Researcher: The target is a putative restriction endonuclease domain-containing protein from Cyanophyceae.

Target sequence: MTTVLNLKPLQDKMQEYLASGLRLGWLINYQDRQVEIYREGTGVDVVAMPVVLSGEEILPGFRLEIL

Starting nanobody, numbered sequentially: QVQLVESGGGLVQPGGSLRLSCAASGSTSSYFARGWYRQAPGKQRELVAHIFDNGITDYADSVKGRFTISRDNAKNTVYLQMNSLKPEDTAVYYCNELSSPGGTIRVGFSDDYDSWGQGTQVTVSS

Folding the sequences together gives this model.
């Protein structure tokens, strides 16, 4: 099975979610080993793995460690 | 579209046990994580436990050793076994799912409080 990550359509979808009221979202890119973090009002941060993702005030106490 | 239904709450004495169920219905099989959150009156909603698609679990420190999250994938159901219950566990318990289609995870939208549903009340009192 061959699967290719099409990042641009996913990034476009995340921007659409921001425009529709998304407060926190993640685009996890295992292929490039990075996460794009989408936040209302502050835009997009790109962080490399390993990383700990926090649910912040939306899912208080949720933490996801990606090695 | 996935719908999550919580059940199993009730009134129990300190030291007692309850088992909460979170049944998923709908056509998705691609969840990333499912978990339980709780909210006591006047307090912030907090994570209790979650289980990832790969089976890894995590717990809030306040419930470690007393609560166990588990799943039955054939039934699309996640369980929370709550043992040695304390009055401090009194809260409305909510189930939550994070889906990851293509690696996108929507953690929350504006006005998320209306999207959590009613939950199931757990009351620990003599």
């Amino acid at each position: 099975m061959t699967t290719v990550l099409n990042l641009k359509p996913l990034q476009d979808k995340m921007q659409e979610y921001l425009a529709s009221g998304l407060r926190l979202g993640w685009l996890i890119n295992y292929q490039d080993r990075q996460v794009e973090i989408y936040r209302e009002g502050t835009g997009v941060d790109v962080v490399a793995m390993p990383v700990v993702l926090s649910g912040e005030e939306i899912l208080p106490g949720f933490r996801l460690e990606i090695l | 579209q996935v719908q999550l239904v919580e059940s199993g709450g009730g009134l129990v004495q300190p030291g007692g046990s309850l088992r909460l169920s979170c049944a998923a219905s709908g056509s998705t099989s691609s969840y990333f994580a499912r978990g339980w959150y709780r909210q006591a009156p006047g307090k912030q909603r907090e994570l209790v436990a979650h289980i990832f698609d790969n089976g890894i679990t995590d717990y809030a420190d306040s419930v470690k050793g007393r609560f166990t999250i588990s799943r039955d994938n054939a039934k699309n159901t996640v369980y929370l076994q709550m043992n040695s219950l304390k009055p401090e566990d009194t809260a409305v318990y909510y189930c939550n799912e994070l889906s990851s289609p293509g690696g996108t995870i929507r953690v929350g939208f504006s006005d998320d409080y209306d999207s959590w549903g009613q939950g199931t009340q757990v009351t620990v009192s003599s």

Modeller: All structures and effects on binding here are computed predictions, not measurements.

Researcher: What does H50W, in the binder's CDR2, do?

Modeller: It is predicted to stabilize the complex. Histidine packs against the target's F62, while tryptophan also reaches L59, so the larger ring probably covers this hydrophobic loop better. The binder's Y37 gains hydrogen bonds to the backbone of target L59 and P60, although binder Q44 and L47 lose contacts with P60. W50 is carried forward.

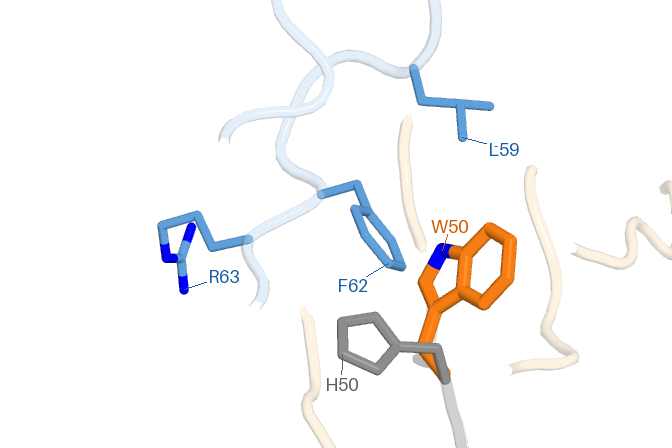
H50W beside target L59, F62 and R63, with the old side chain gray, the new one orange and target residues blue. Each close-up shows one of several predicted models, with close polar atoms joined by dashes; a bond that most other predictions lack is treated as absent in the text.

Researcher: How about W50L with V107F in CDR3?

Modeller: This variant is predicted to bind far more weakly, and has no reliable pose. Valine 107 sits among the target's L24, W26, I58 and L59, where phenylalanine may be too bulky. Leucine also removes the ring at 50, so either substitution could be responsible.

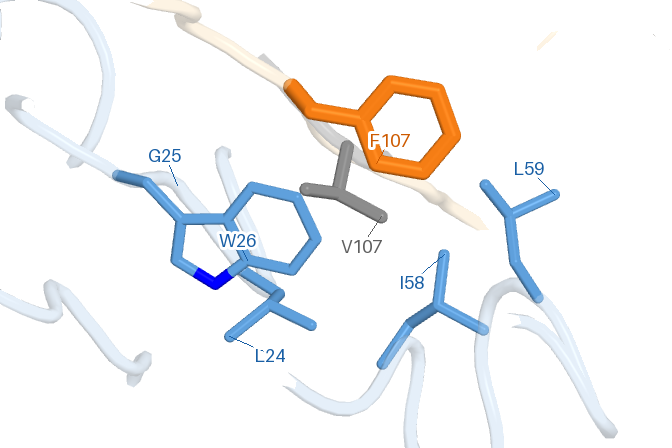
V107F overlaid on the earlier pose, near target L24, W26, I58 and L59.

Researcher: And F32V in CDR1, together with I105P in CDR3?

Modeller: The pair is expected to reduce affinity sharply, leaving the binder's placement uncertain. F32 rests on target L64, and I105 packs against target W26 and I28 while hydrogen-bonding to W26 through its backbone. Valine shortens the reach at 32, and proline lacks the amide hydrogen used in strand pairing. Both are plausible causes.

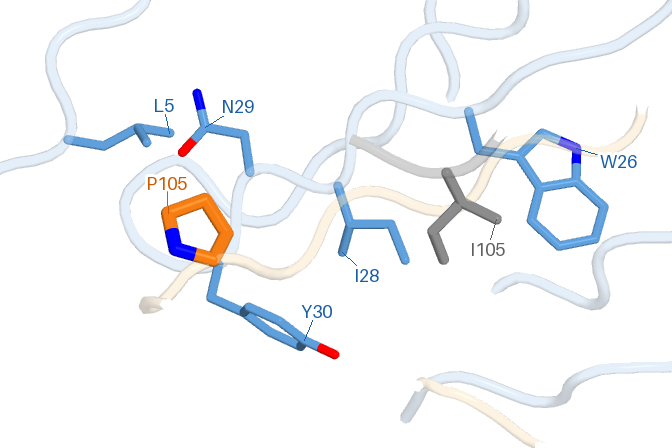
I105P overlaid on the earlier pose, near target W26 and I28.

Researcher: What about G102L and I105W, both in CDR3?

Modeller: They are predicted to destabilize the complex greatly, and no dependable structure emerges. G102 only grazes target L10, whereas I105 lies against the target's strand. Added bulk at either site might crowd the loop out of position.

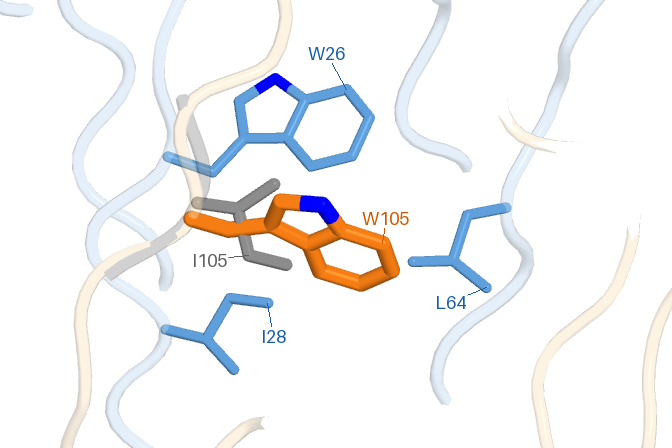
I105W with target W26, I28 and L64.

Researcher: What happens with G103E and G108N in the same loop?

Modeller: The variant is predicted to bind much worse, with no trustworthy pose. Both glycines make backbone hydrogen bonds, G103 with target I28 and G108 with target R23 and L24. Polar side chains may disturb that close pairing, though their separate effects are unknown.

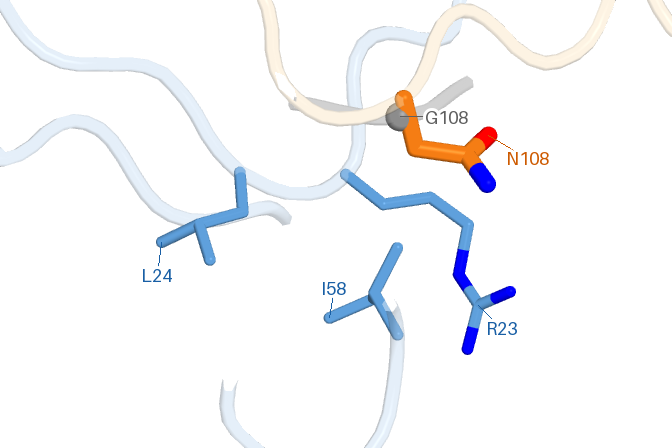
G108N with target R23, L24 and I58.

Researcher: And R106Q alone, in CDR3?

Modeller: It is expected to reduce affinity. Arginine and glutamine both lie against the target's Y17 and L22, so the contacts don't explain the loss. Arginine's length or charge may matter.

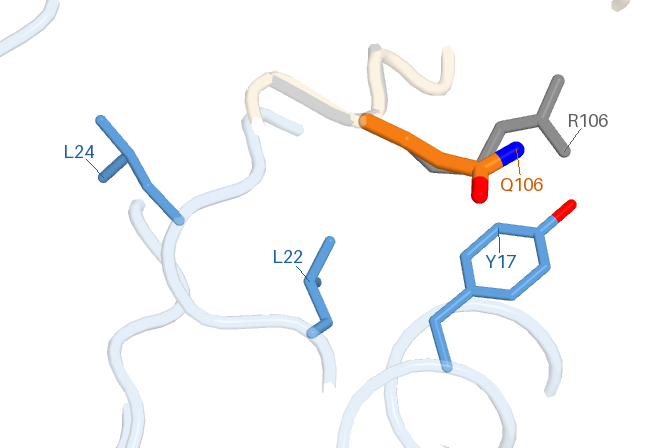
R106Q with target Y17, L22 and L24.

Researcher: How do A33P in CDR1 and T104V in CDR3 fare?

Modeller: Much weaker binding is predicted, without a settled pose. T104 packs on L10 and M14 of the target's helix, and valine is similar in size. A33 has no consistent target contact in the best design so far, but proline could distort the backbone there. That is only a suspicion.

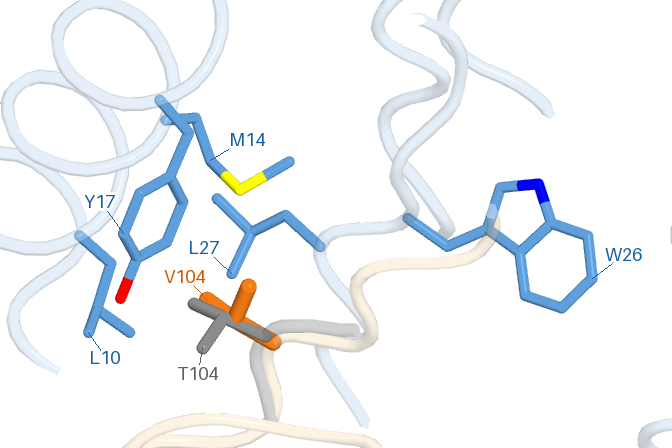
T104V with target L10, M14 and Y17.

Researcher: What if I105P is paired with F109D in CDR3?

Modeller: That is predicted to destabilize the complex severely, and the binder cannot be placed with confidence. Proline again threatens the backbone bond to target W26. Aspartate puts a charge where F109's ring lies against target Y17, S20, G21 and L22, so each substitution could be costly.

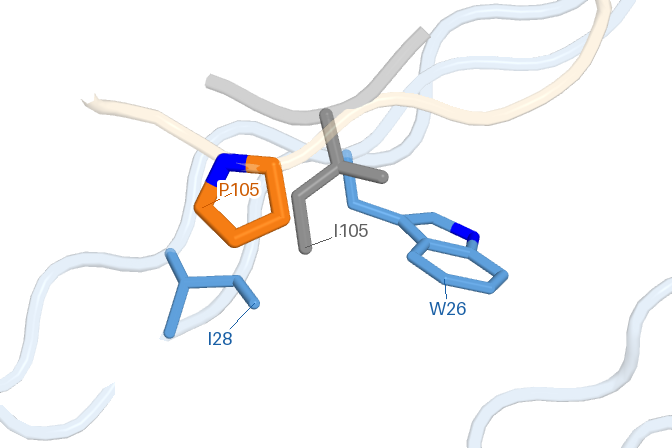
I105P with target W26 and I28.

Researcher: What about T104I and D112Q, both in CDR3?

Modeller: Together they are expected to enhance affinity. Isoleucine keeps threonine's contacts with target L10 and M14 and extends to K13 and Y17, suggesting that a longer nonpolar side chain suits this helix face. D112 has no steady partner, and glutamine merely brushes target R23 and I58. The credit can't be divided, and both substitutions join W50 in the best design so far.

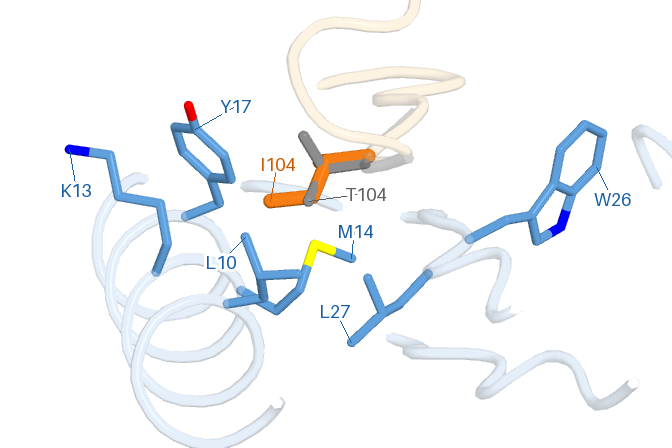
T104I with target L10, K13, M14 and Y17.

Researcher: And V107P by itself?

Modeller: It is predicted to bind far worse, with no credible pose. Valine pairs its backbone with target L24 and fills the hydrophobic patch beside it. Proline cannot donate a backbone hydrogen bond and probably kinks the pairing strand.

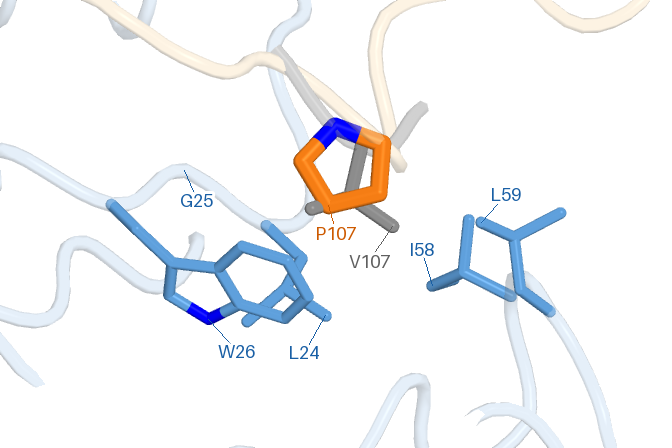
V107P with target L24, W26, I58 and L59.

Researcher: What do P101E and G103V do in CDR3?

Modeller: Predicted affinity is essentially unchanged. Proline 101 has no steady contact, whereas glutamate forms a salt bridge with target K13 and a hydrogen bond with Y17. Valine keeps the backbone bond to target I28 and adds packing there. Other contacts shift, with binder F52 leaving target L64 and binder F109 leaving target S20, which may offset the gains. Neither substitution is kept from this variant.

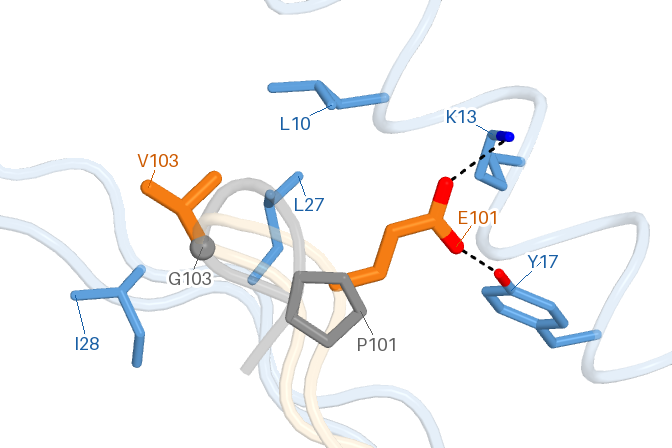
G103V and P101E with target K13, Y17 and I28.

Researcher: How about S110N, further along CDR3?

Modeller: It is predicted to bind about equally well. Asparagine retains serine's backbone bond to target G21 and adds packing on G21 and R23, while binder L47 loses touch with target F62. The backbone may matter more than the side chain here. S110 stays.

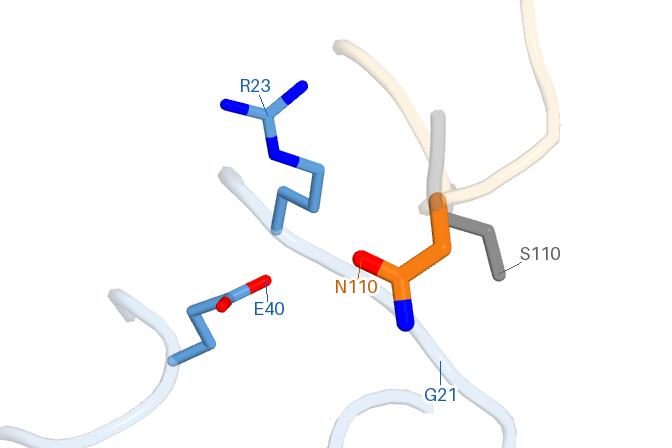
S110N with target G21, R23 and E40.

Researcher: What about W50H together with I104V?

Modeller: This variant is predicted to bind more weakly. Histidine keeps target F62 but loses L59, and binder Y37's hydrogen bonds to that loop disappear. Valine keeps target L10 and M14 but no longer reaches K13 or Y17. Both smaller residues cover less surface, which probably explains the loss. A pose survives with V104, hinting that A33P was the greater problem in the earlier pair.

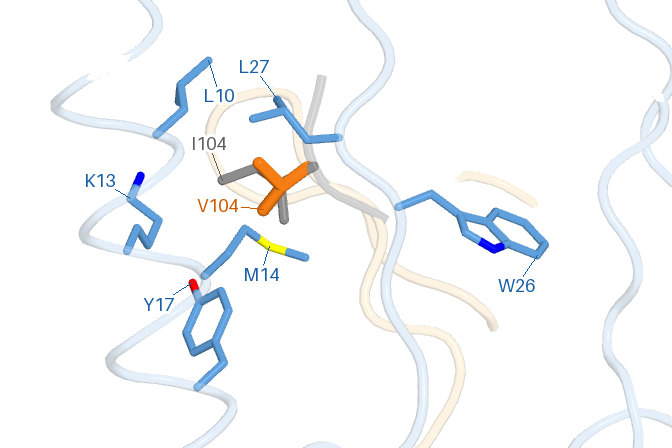
I104V with target L10, K13, M14 and Y17.

Researcher: And P101E with D114N, near the end of CDR3?

Modeller: The combination is predicted to bind more tightly. Neither position touches the target consistently, before or after, and E101's salt bridge is absent here. Binder L47 and I105 even lose packing on target F62 and I28, respectively. The contacts don't account for the gain, which might reflect a change in loop shape. Both substitutions are carried forward.

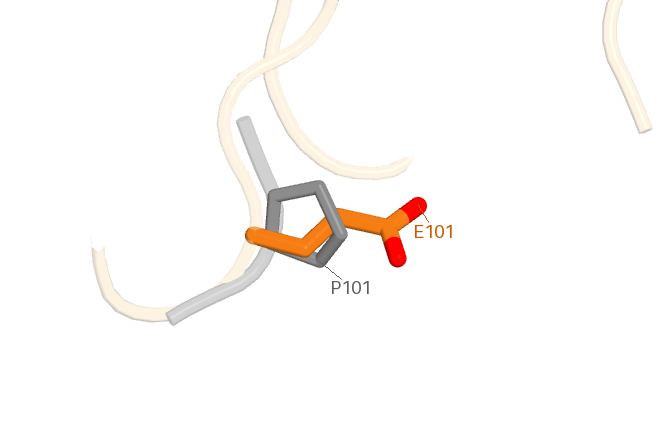
P101E, with no target residue close enough to be drawn.

Researcher: What happens when G103V accompanies V107P?

Modeller: A large drop in affinity is expected. V103 keeps glycine's backbone bond to target I28. P107 packs against target L24, G25 and W26, but loses valine's backbone bond to L24 and its contacts with I58 and L59. Since V107P alone is also strongly unfavorable, it is the likely cause.

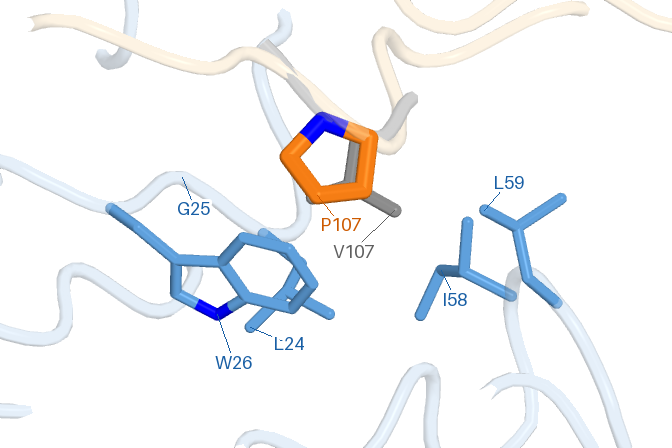
V107P with target L24, G25, W26, I58 and L59.

Researcher: What about Y31F in CDR1 and D111G in CDR3?

Modeller: They are predicted to leave the complex about as stable. Neither position makes lasting contact in either form, so the lost hydroxyl and charge probably matter little to the target. They are not kept.

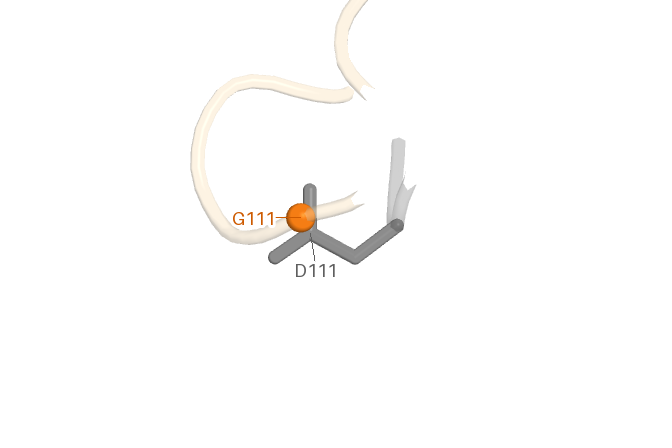
D111G, with no target residue near enough to show.

Researcher: And G103V on its own?

Modeller: No appreciable change in affinity is expected. Valine preserves the backbone bond to target I28 and packs against it. Binder E101 gains a hydrogen bond to target Y17, while binder F109 loses contact with target S20. Position 103 seems to have room for valine without benefiting, so glycine stays.

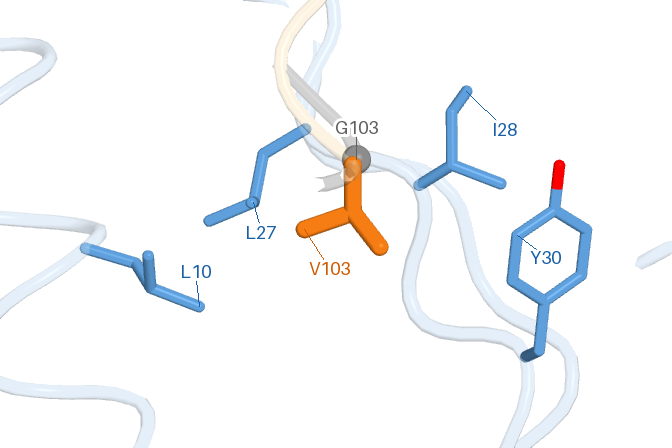
G103V with target L10, L27, I28 and Y30.

Researcher: Which design comes out best overall?

Modeller: The one carrying H50W, P101E, T104I, D112Q and D114N. It is predicted to bind far better than the starting nanobody, with moderate confidence in the modelled interface.

Final sequence: QVQLVESGGGLVQPGGSLRLSCAASGSTSSYFARGWYRQAPGKQRELVAWIFDNGITDYADSVKGRFTISRDNAKNTVYLQMNSLKPEDTAVYYCNELSSEGGIIRVGFSDQYNSWGQGTQVTVSS

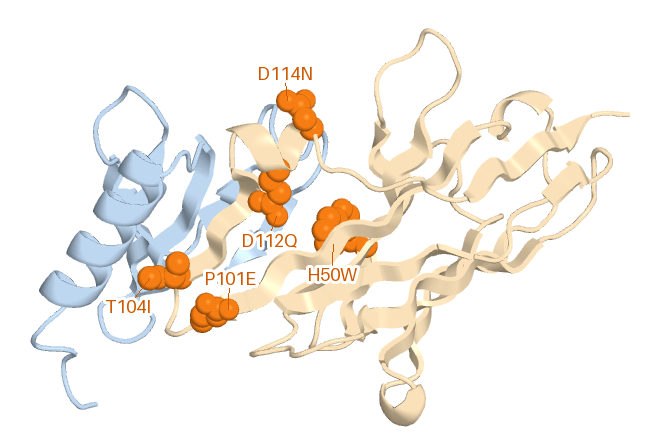
The final complex, with the target pale blue, the binder pale orange and the side chains that differ from the start as orange spheres.

Researcher: So what does this target want from a binder?

Modeller: The predictions favor a CDR3 that pairs along the target's strand, with backbone hydrogen bonds from binder positions 103, 105, 107, 108 and 110 to the target stretch from G21 to I28. The favored design has compact, branched hydrophobic residues, I105 and V107, against target W26. On the helix side it has I104, R106 and aromatic F109 around target Y17. Arginine is preferred to glutamine at 106, while isoleucine's advantage at 104 is seen only alongside other substitutions.

The target's hydrophobic L59, F62 and L64 are covered by the binder's F32, Y37, W50, F52, L98 and W116, with tryptophan preferred to histidine at 50. Positions 31, 110 and 111 appear tolerant, and 103 accepts valine.

The clearest thing to avoid is proline at 107. Proline at 33 or 105, large rings at 105 or 107, a polar side chain at 108 and a charge at 109 are also suspect, although each appears only in paired substitutions. Extra contacts alone do not reliably improve predicted binding.